Designing a minibinder for phosphocarrier protein HPr

The target is the phosphocarrier protein HPr from Planctomycetota.

Target sequence: MAIEREIVVKNREGLHFRPIMQFVDTASRFTSRVAVRCNDREADGRSPMELLMLVATQATRVVILTDGPDEAAAAEALAKLFETGFGEA

Starting binder sequence: GKSLEEYQEELGKAKSPAEAAERLAPVVRRIYESRKAKAIVALIEFAMNRVDESPLSDDDKKELKYIMKVIGRELIEAVAKEDPSALELLPLLQ

Predicted structure:
Amino acid sequence: MAIEREIVVKNREGLHFRPIMQFVDTASRFTSRVAVRCNDREADGRSPMELLMLVATQATRVVILTDGPDEAAAAEALAKLFETGFGEA
Amino acid sequence: GKSLEEYQEELGKAKSPAEAAERLAPVVRRIYESRKAKAIVALIEFAMNRVDESPLSDDDKKELKYIMKVIGRELIEAVAKEDPSALELLPLLQ
Repeated sequence: MAIEREIVVKNREGLHFRPIMQFVDTASRFTSRVAVRCNDREADGRSPMELLMLVATQATRVVILTDGPDEAAAAEALAKLFETGFGEA
Repeated sequence: GKSLEEYQEELGKAKSPAEAAERLAPVVRRIYESRKAKAIVALIEFAMNRVDESPLSDDDKKELKYIMKVIGRELIEAVAKEDPSALELLPLLQ
């Protein structure tokens, strides 16, 4: 079964275009499938378009899903982006 | 909710990256759901013009326009799965 990691968006501006590209770039380092679930929607974690359509604002709960040979490393790296607020206040 | 035209007008008034993302998302969703190749380029170009009118910083405008081109490419590629001639639109995004 895939890894599911629940996390809360911390940065004030939420998952806007800069965090989206950081997420996509980080996901590209792994081979596992990556998805993000939010607001009853699911986005391919390698798709800036689908991630934008989530509209994940500050304080929103998201679930990071990873499934594949490197799923644990992928989940940890991607969760760390959220945990550090994507380097934003 | 708001109409597509209302979201595009509000995009030109976005004061923050969060507001810009919130207003751009429904525009992108409607383009994606429509699967209309010709509409993709026109709507992306229109949205980029609205971004230029916004009070966002120059850096935010540049980054937002960059992601809009990335999204435009994604949309064209999605349509191309059903209509390969859509790939002819890629040069219009640079």

Every structure and binding outcome here is a computed prediction, with no experimental measurement behind it.

1. Is binding lost when the binder changes from A to F at position 21 and V to F at position 28? Yes, predicted binding declines sharply. In the binder's helix 2, A21 lies against target H16, and V28 against target M49 and M53. The mutant cannot be placed reliably on the target, perhaps because there is too little room for one or both rings. The starting sequence remains the working design.

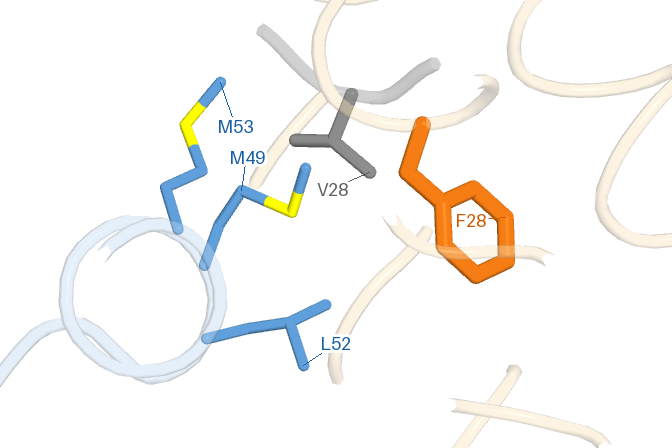
V to F at position 28 near target M49, L52 and M53, with the old side chain gray, the new one orange and target residues blue. Each close-up shows one of several predicted models, with close polar atoms joined by dashes; some don't hold up in repeat predictions, and the text doesn't count them.

2. Do A to S at position 21 and I to K at position 71 make a stronger binder, a weaker one, or no difference? A much weaker one is predicted. Binder I71, in helix 4, normally meets target P48, M49 and L52. No dependable complex emerges, plausibly because burying a charge on this nonpolar patch is costly, though the serine may contribute. Neither mutation is kept.

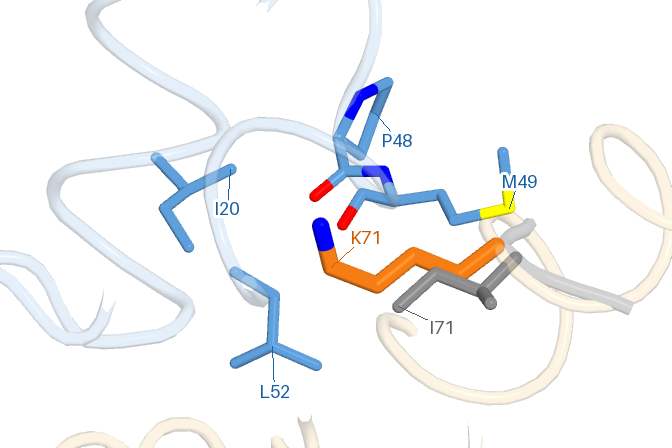
I to K at position 71, overlaid on the earlier pose beside target I20, P48, M49 and L52.

3. Would E to I at position 63 with E to D at position 74 count as affinity maturation? No, predicted affinity erodes severely. Binder E63 forms a salt bridge with target R18, while E74 hydrogen-bonds to target S47 and the backbone of M49. The mutant's placement is uncertain, but isoleucine cannot pair with a charge, and the shorter aspartate may fail to reach its partners. Both glutamates stay.

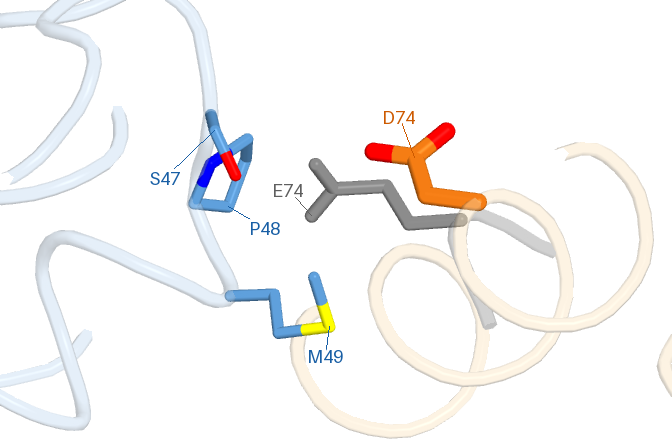
E to D at position 74, overlaid on the earlier pose beside target S47, P48 and M49.

4. Does binding rise after P to L at position 17 and Y to W at position 66? No, it is predicted to fall. Binder W66 rests on target M21, which the tyrosine only grazes. However, where P17 touches target H16 and F17, leucine keeps only F17, and binder A18 loses its backbone hydrogen bond to target E13. The losses seem to outweigh the gains, and the mutant is dropped.

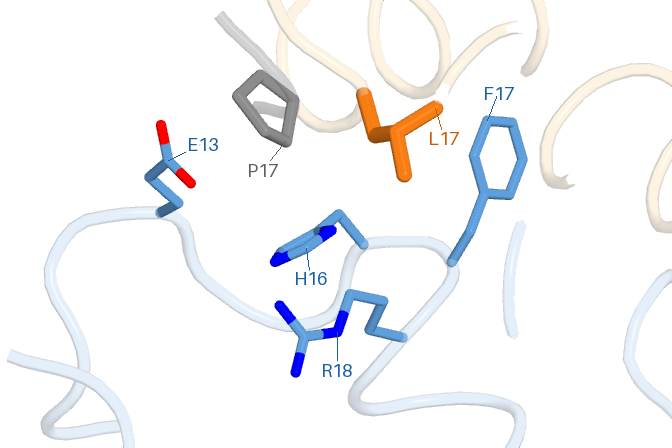
P to L at position 17, with target E13, H16, F17 and R18.

5. What do Y to L at position 32 and A to K at position 78 do to affinity? They raise it, in the prediction. Binder L32 retains the tyrosine's contact with target M49. Unlike alanine, K78 reaches the target, lying against M49 and forming a salt bridge with E50. That reach may explain the gain, although neither mutation is tested alone. Both enter the working design.

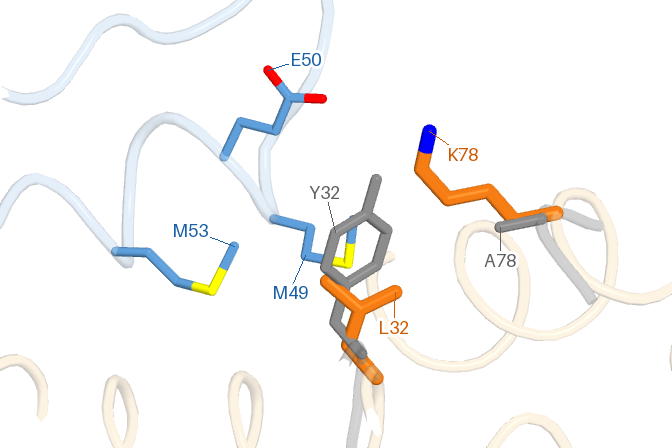
Y to L at position 32 and A to K at position 78, with target M49, E50 and M53.

6. Is binding lost with A to N at position 21 and R to I at position 73? No, predicted binding improves. Binder N21 keeps the contact with target H16 and extends to L52, although binder V28 slips off that leucine. Position 73 makes no lasting target contact either way, so the modestly longer, polar asparagine offers the more visible explanation, without proving it. Both mutations are carried forward.

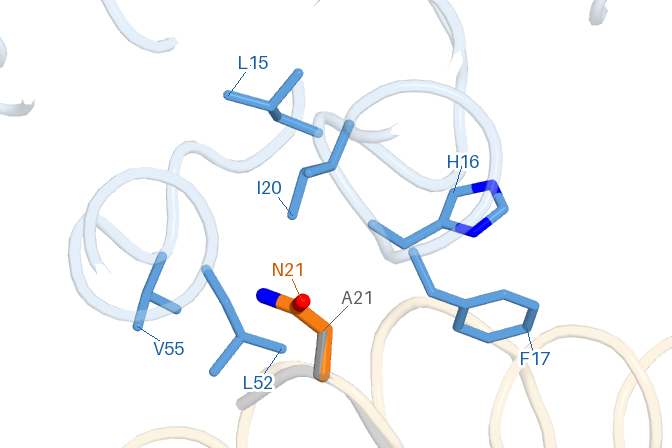
A to N at position 21, with target residues including L15, H16 and L52.

7. Where do A to K at position 37 and E to A at position 77 belong: stronger binder, weaker binder, or no change? Essentially no change is predicted. Neither position engages the target before or after, which may be why the shift toward positive charge matters so little. The working design stays as it is.

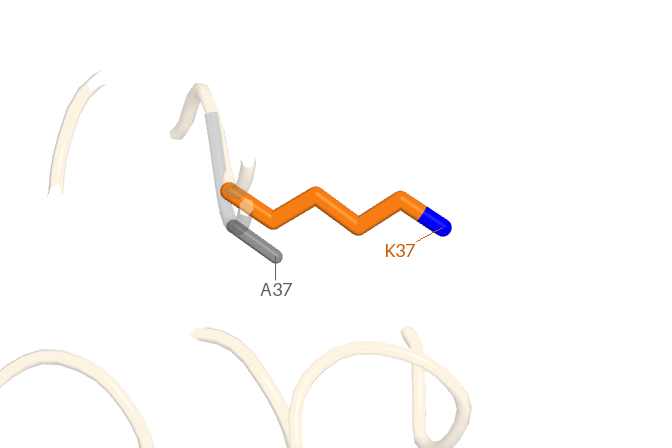
A to K at position 37, with no target residue near enough to draw.

8. Would S to Q at position 16 with E to Q at position 63 mature affinity? No, predicted affinity stays about flat. Binder position 16 only brushes target E13 in either form. Q63 still lies against target F17 and R18 but gives up the salt bridge. Binder D59 now pairs with R18, so a neighboring acid appears to compensate. The mutant is not adopted.

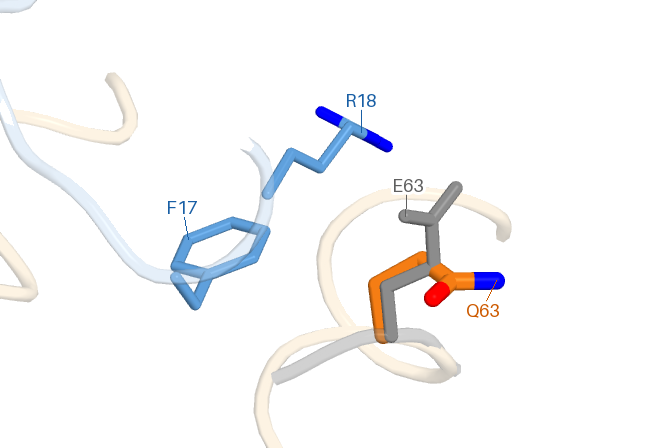
E to Q at position 63, with target F17 and R18.

9. Does binding rise after A to G at position 18 and E to P at position 22? No, modelled binding falls steeply. In the working design, A18 touches target E13 and makes a backbone hydrogen bond to it, while E22 rests on target V55. The mutant finds no convincing fit. Flexible glycine and helix-breaking proline could each unsettle helix 2, and neither is kept.

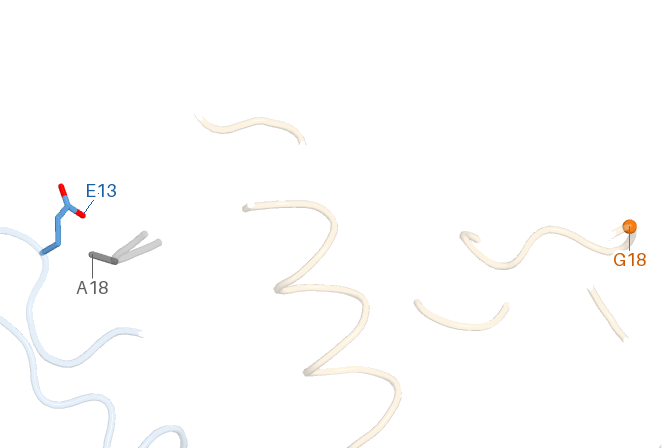
A to G at position 18, overlaid on the earlier pose beside target E13.

10. What happens to affinity with L to W at position 64 and K to N at position 78? It is predicted to drop. Binder W64 meets target F17, as leucine does, and gains no new partner for its bulk. The shorter N78 loses lysine's contact with target M49. Either mutation could be responsible, and the working design keeps L64 and K78.

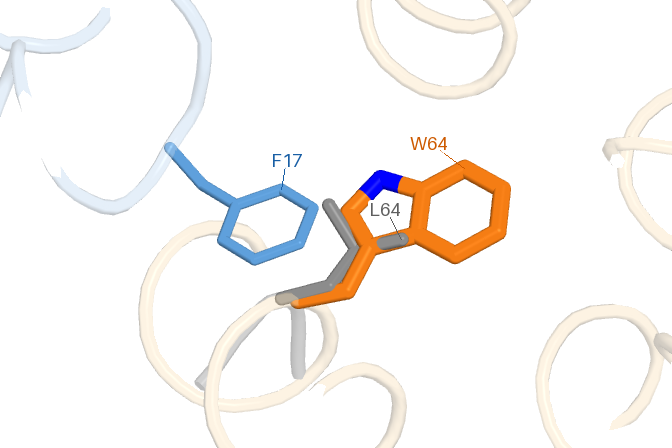
L to W at position 64, with target F17.

11. Is binding lost with V to F at position 28 and R to E at position 29? Yes, predicted binding declines. Binder V28 fits against target M49 and M53, whereas phenylalanine only skims M53. E29 removes a positive charge near target R41, but also loses arginine's hydrogen bond to the M53 backbone, and binder N21 parts from target L52. Poorer fit may outweigh any relief of repulsion. The mutant is set aside.

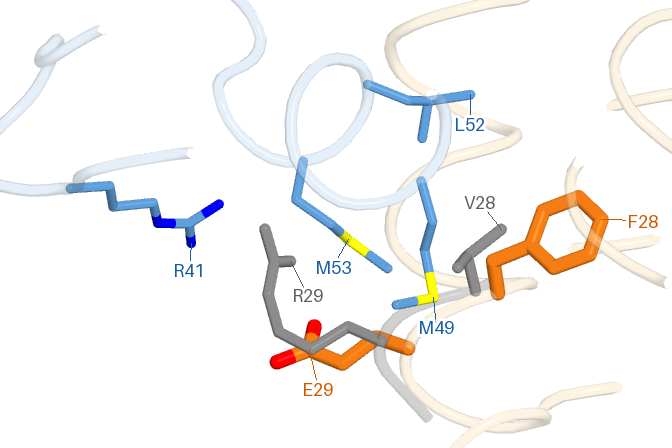
R to E at position 29 and V to F at position 28, with target R41, M49, L52 and M53.

12. Is the binder stronger, weaker or unchanged with L to W at position 24 and E to Y at position 74? Far weaker, by prediction. Binder L24 sits against target L52, and E74 hydrogen-bonds to target S47 and the M49 backbone. With no trustworthy arrangement for the mutant, crowding by the rings and loss of the carboxylate are only possible explanations. Neither mutation is retained.

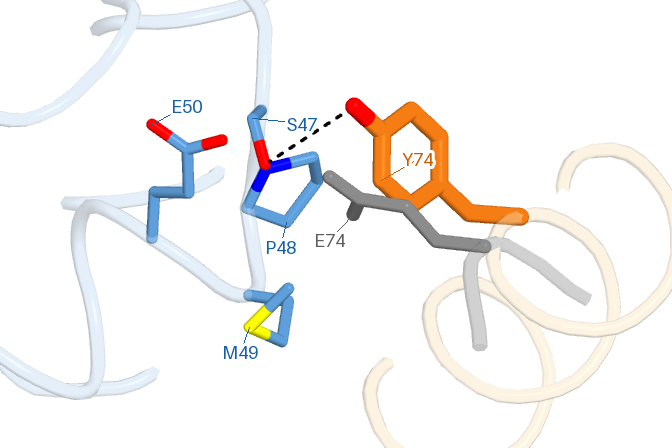
E to Y at position 74, with target S47, P48, M49 and E50.

13. Would P to A at position 26 with L to Q at position 43 be considered affinity-maturing? Yes, computed affinity improves. Neither position has a lasting target contact before or after, though binder L32 now touches target M53. Replacing proline may let helix 2 settle more favorably, but the contacts do not establish a cause. Both mutations join the working design.

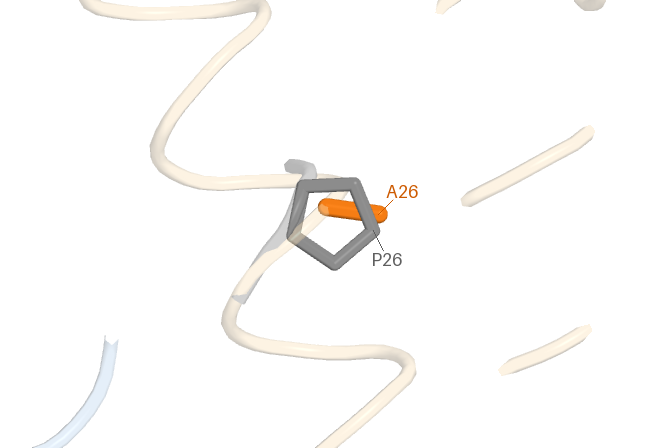
P to A at position 26, with no target residue near enough to draw.

14. Does binding rise after N to W at position 21 and R to W at position 29? No, it falls in the prediction. By now binder N21 hydrogen-bonds to the backbone of target L15 as well as touching H16 and L52, and tryptophan preserves all of this. W29 loses the hydrogen bond to the target M53 backbone, while binder L32 and I71 lose target M53 and L52, respectively. The large rings may disturb nearby packing, and both are discarded.

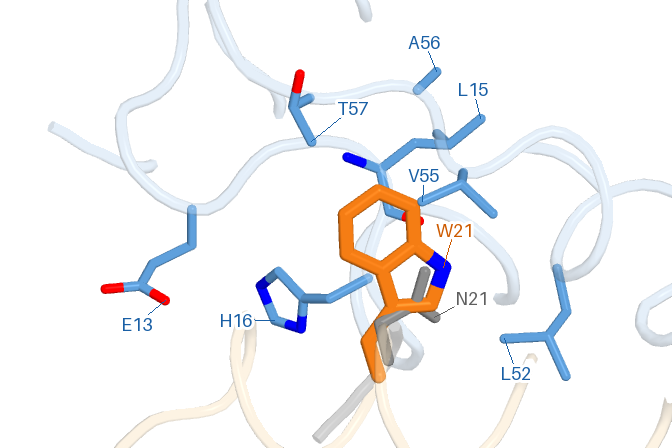
N to W at position 21, with target residues including L15, H16 and L52.

15. What do R to V at position 29 and Q to A at position 43 do to affinity? They leave predicted affinity about where it is. Binder V29 hardly reaches target M53 and loses the hydrogen bond to its backbone, but also removes the like charge near target R41. These effects may cancel, or both may be small. Position 43 remains out of contact, and the working design is unchanged.

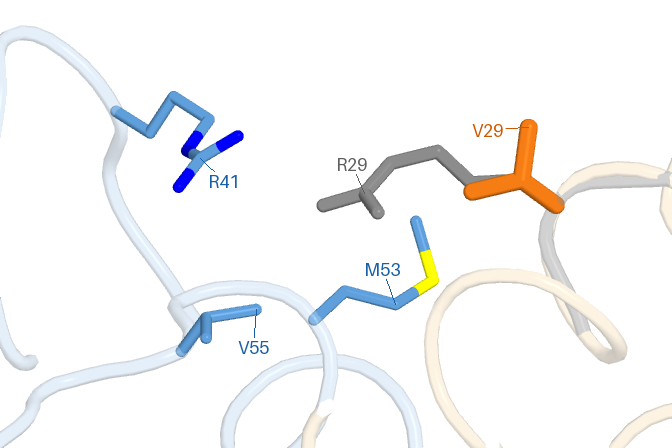
R to V at position 29, with target R41, M53 and V55.

16. Is binding lost with A to Y at position 25 and I to K at position 67? Yes, a large decline is predicted. Binder A25 sits against target L52, and I67 nestles among target F17, I20, M21 and P48. The mutant has no reliable bound position. Tyrosine may overfill a tight space, and lysine would bring charge into a hydrophobic hollow. Neither is carried forward.

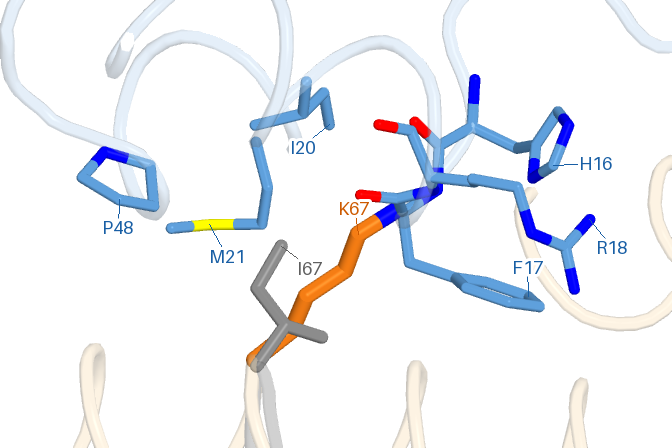
I to K at position 67, overlaid on the earlier pose with target residues including F17, I20, M21 and P48.

17. Do N to W at position 21 and I to Y at position 67 give a stronger binder, a weaker one, or no change? The prediction is a far weaker binder. Yet binder W21 adds packing against target L15, F17 and I20, and Y67 keeps isoleucine's partners while hydrogen-bonding to the target P48 backbone. Binder I71 does lose target L52, but the contacts alone explain so large a decline poorly. The mutant is dropped.

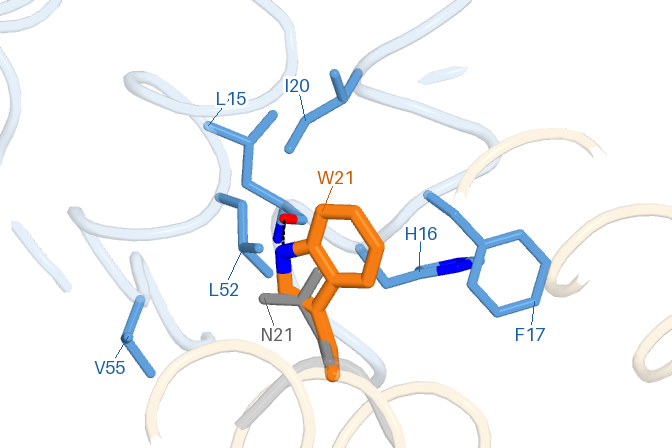
N to W at position 21, with target L15, H16, F17, I20, L52 and V55.

18. Would N to G at position 21 with L to F at position 75 mature affinity? No, expected affinity erodes greatly. Binder G21 gives up target H16 and the hydrogen bond to L15, and scarcely reaches L52. F75 loses leucine's contact with target M49. Binder I71 and D60 also lose target L52 and F17, respectively, suggesting a wider loosening. The working design stands.

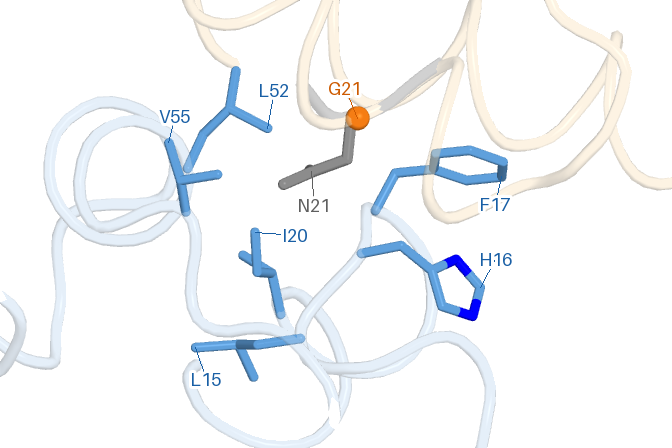
N to G at position 21, with target residues including L15, H16 and L52.

The best design overall is mutant 13, which has a confidently modelled interface and is predicted to bind far better than the start. It carries A to N at position 21, P to A at position 26, Y to L at position 32, L to Q at position 43, R to I at position 73 and A to K at position 78.

Final binder sequence: GKSLEEYQEELGKAKSPAEANERLAAVVRRILESRKAKAIVAQIEFAMNRVDESPLSDDDKKELKYIMKVIGIELIEKVAKEDPSALELLPLLQ

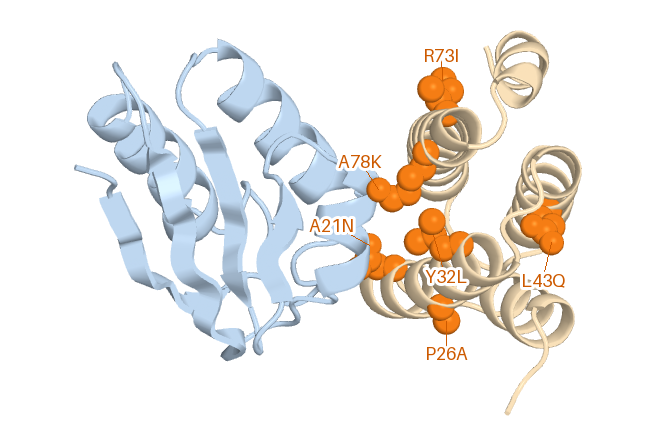
The final complex, with the target pale blue, the binder pale orange and side chains that differ from the start as orange spheres.

The predictions favor a binder whose helices 2 and 4 cover the target's hydrophobic surface with aliphatic side chains. Binder L64 and I67 meet target F17, V70 and I71 meet P48, L24 and A25 meet L52, and V28, L32 and L75 share M49 and M53. At binder position 21 they favor asparagine, which combines modest size with a hydrogen bond to the target backbone. At position 78 they favor lysine, whose contact with target M49 persists although its salt bridge to E50 does not.

Around this core, the favored design keeps binder E74 for target S47 and the M49 backbone, A18 for target E13, and acids such as D60 and E63 near target R18. The charge at binder position 63 appears replaceable when a neighboring acid steps in, and position 29 appears to accept valine as well as arginine.

Because the mutations come in pairs, these individual preferences remain inferences. Taken together, the predictions argue against lysine at binder positions 67 and 71, glycine or proline within helix 2 beyond its opening P17, and aromatic replacements at closely fitted positions such as 21, 24, 25, 28, 67 and 75, even when the larger side chain touches more of the target.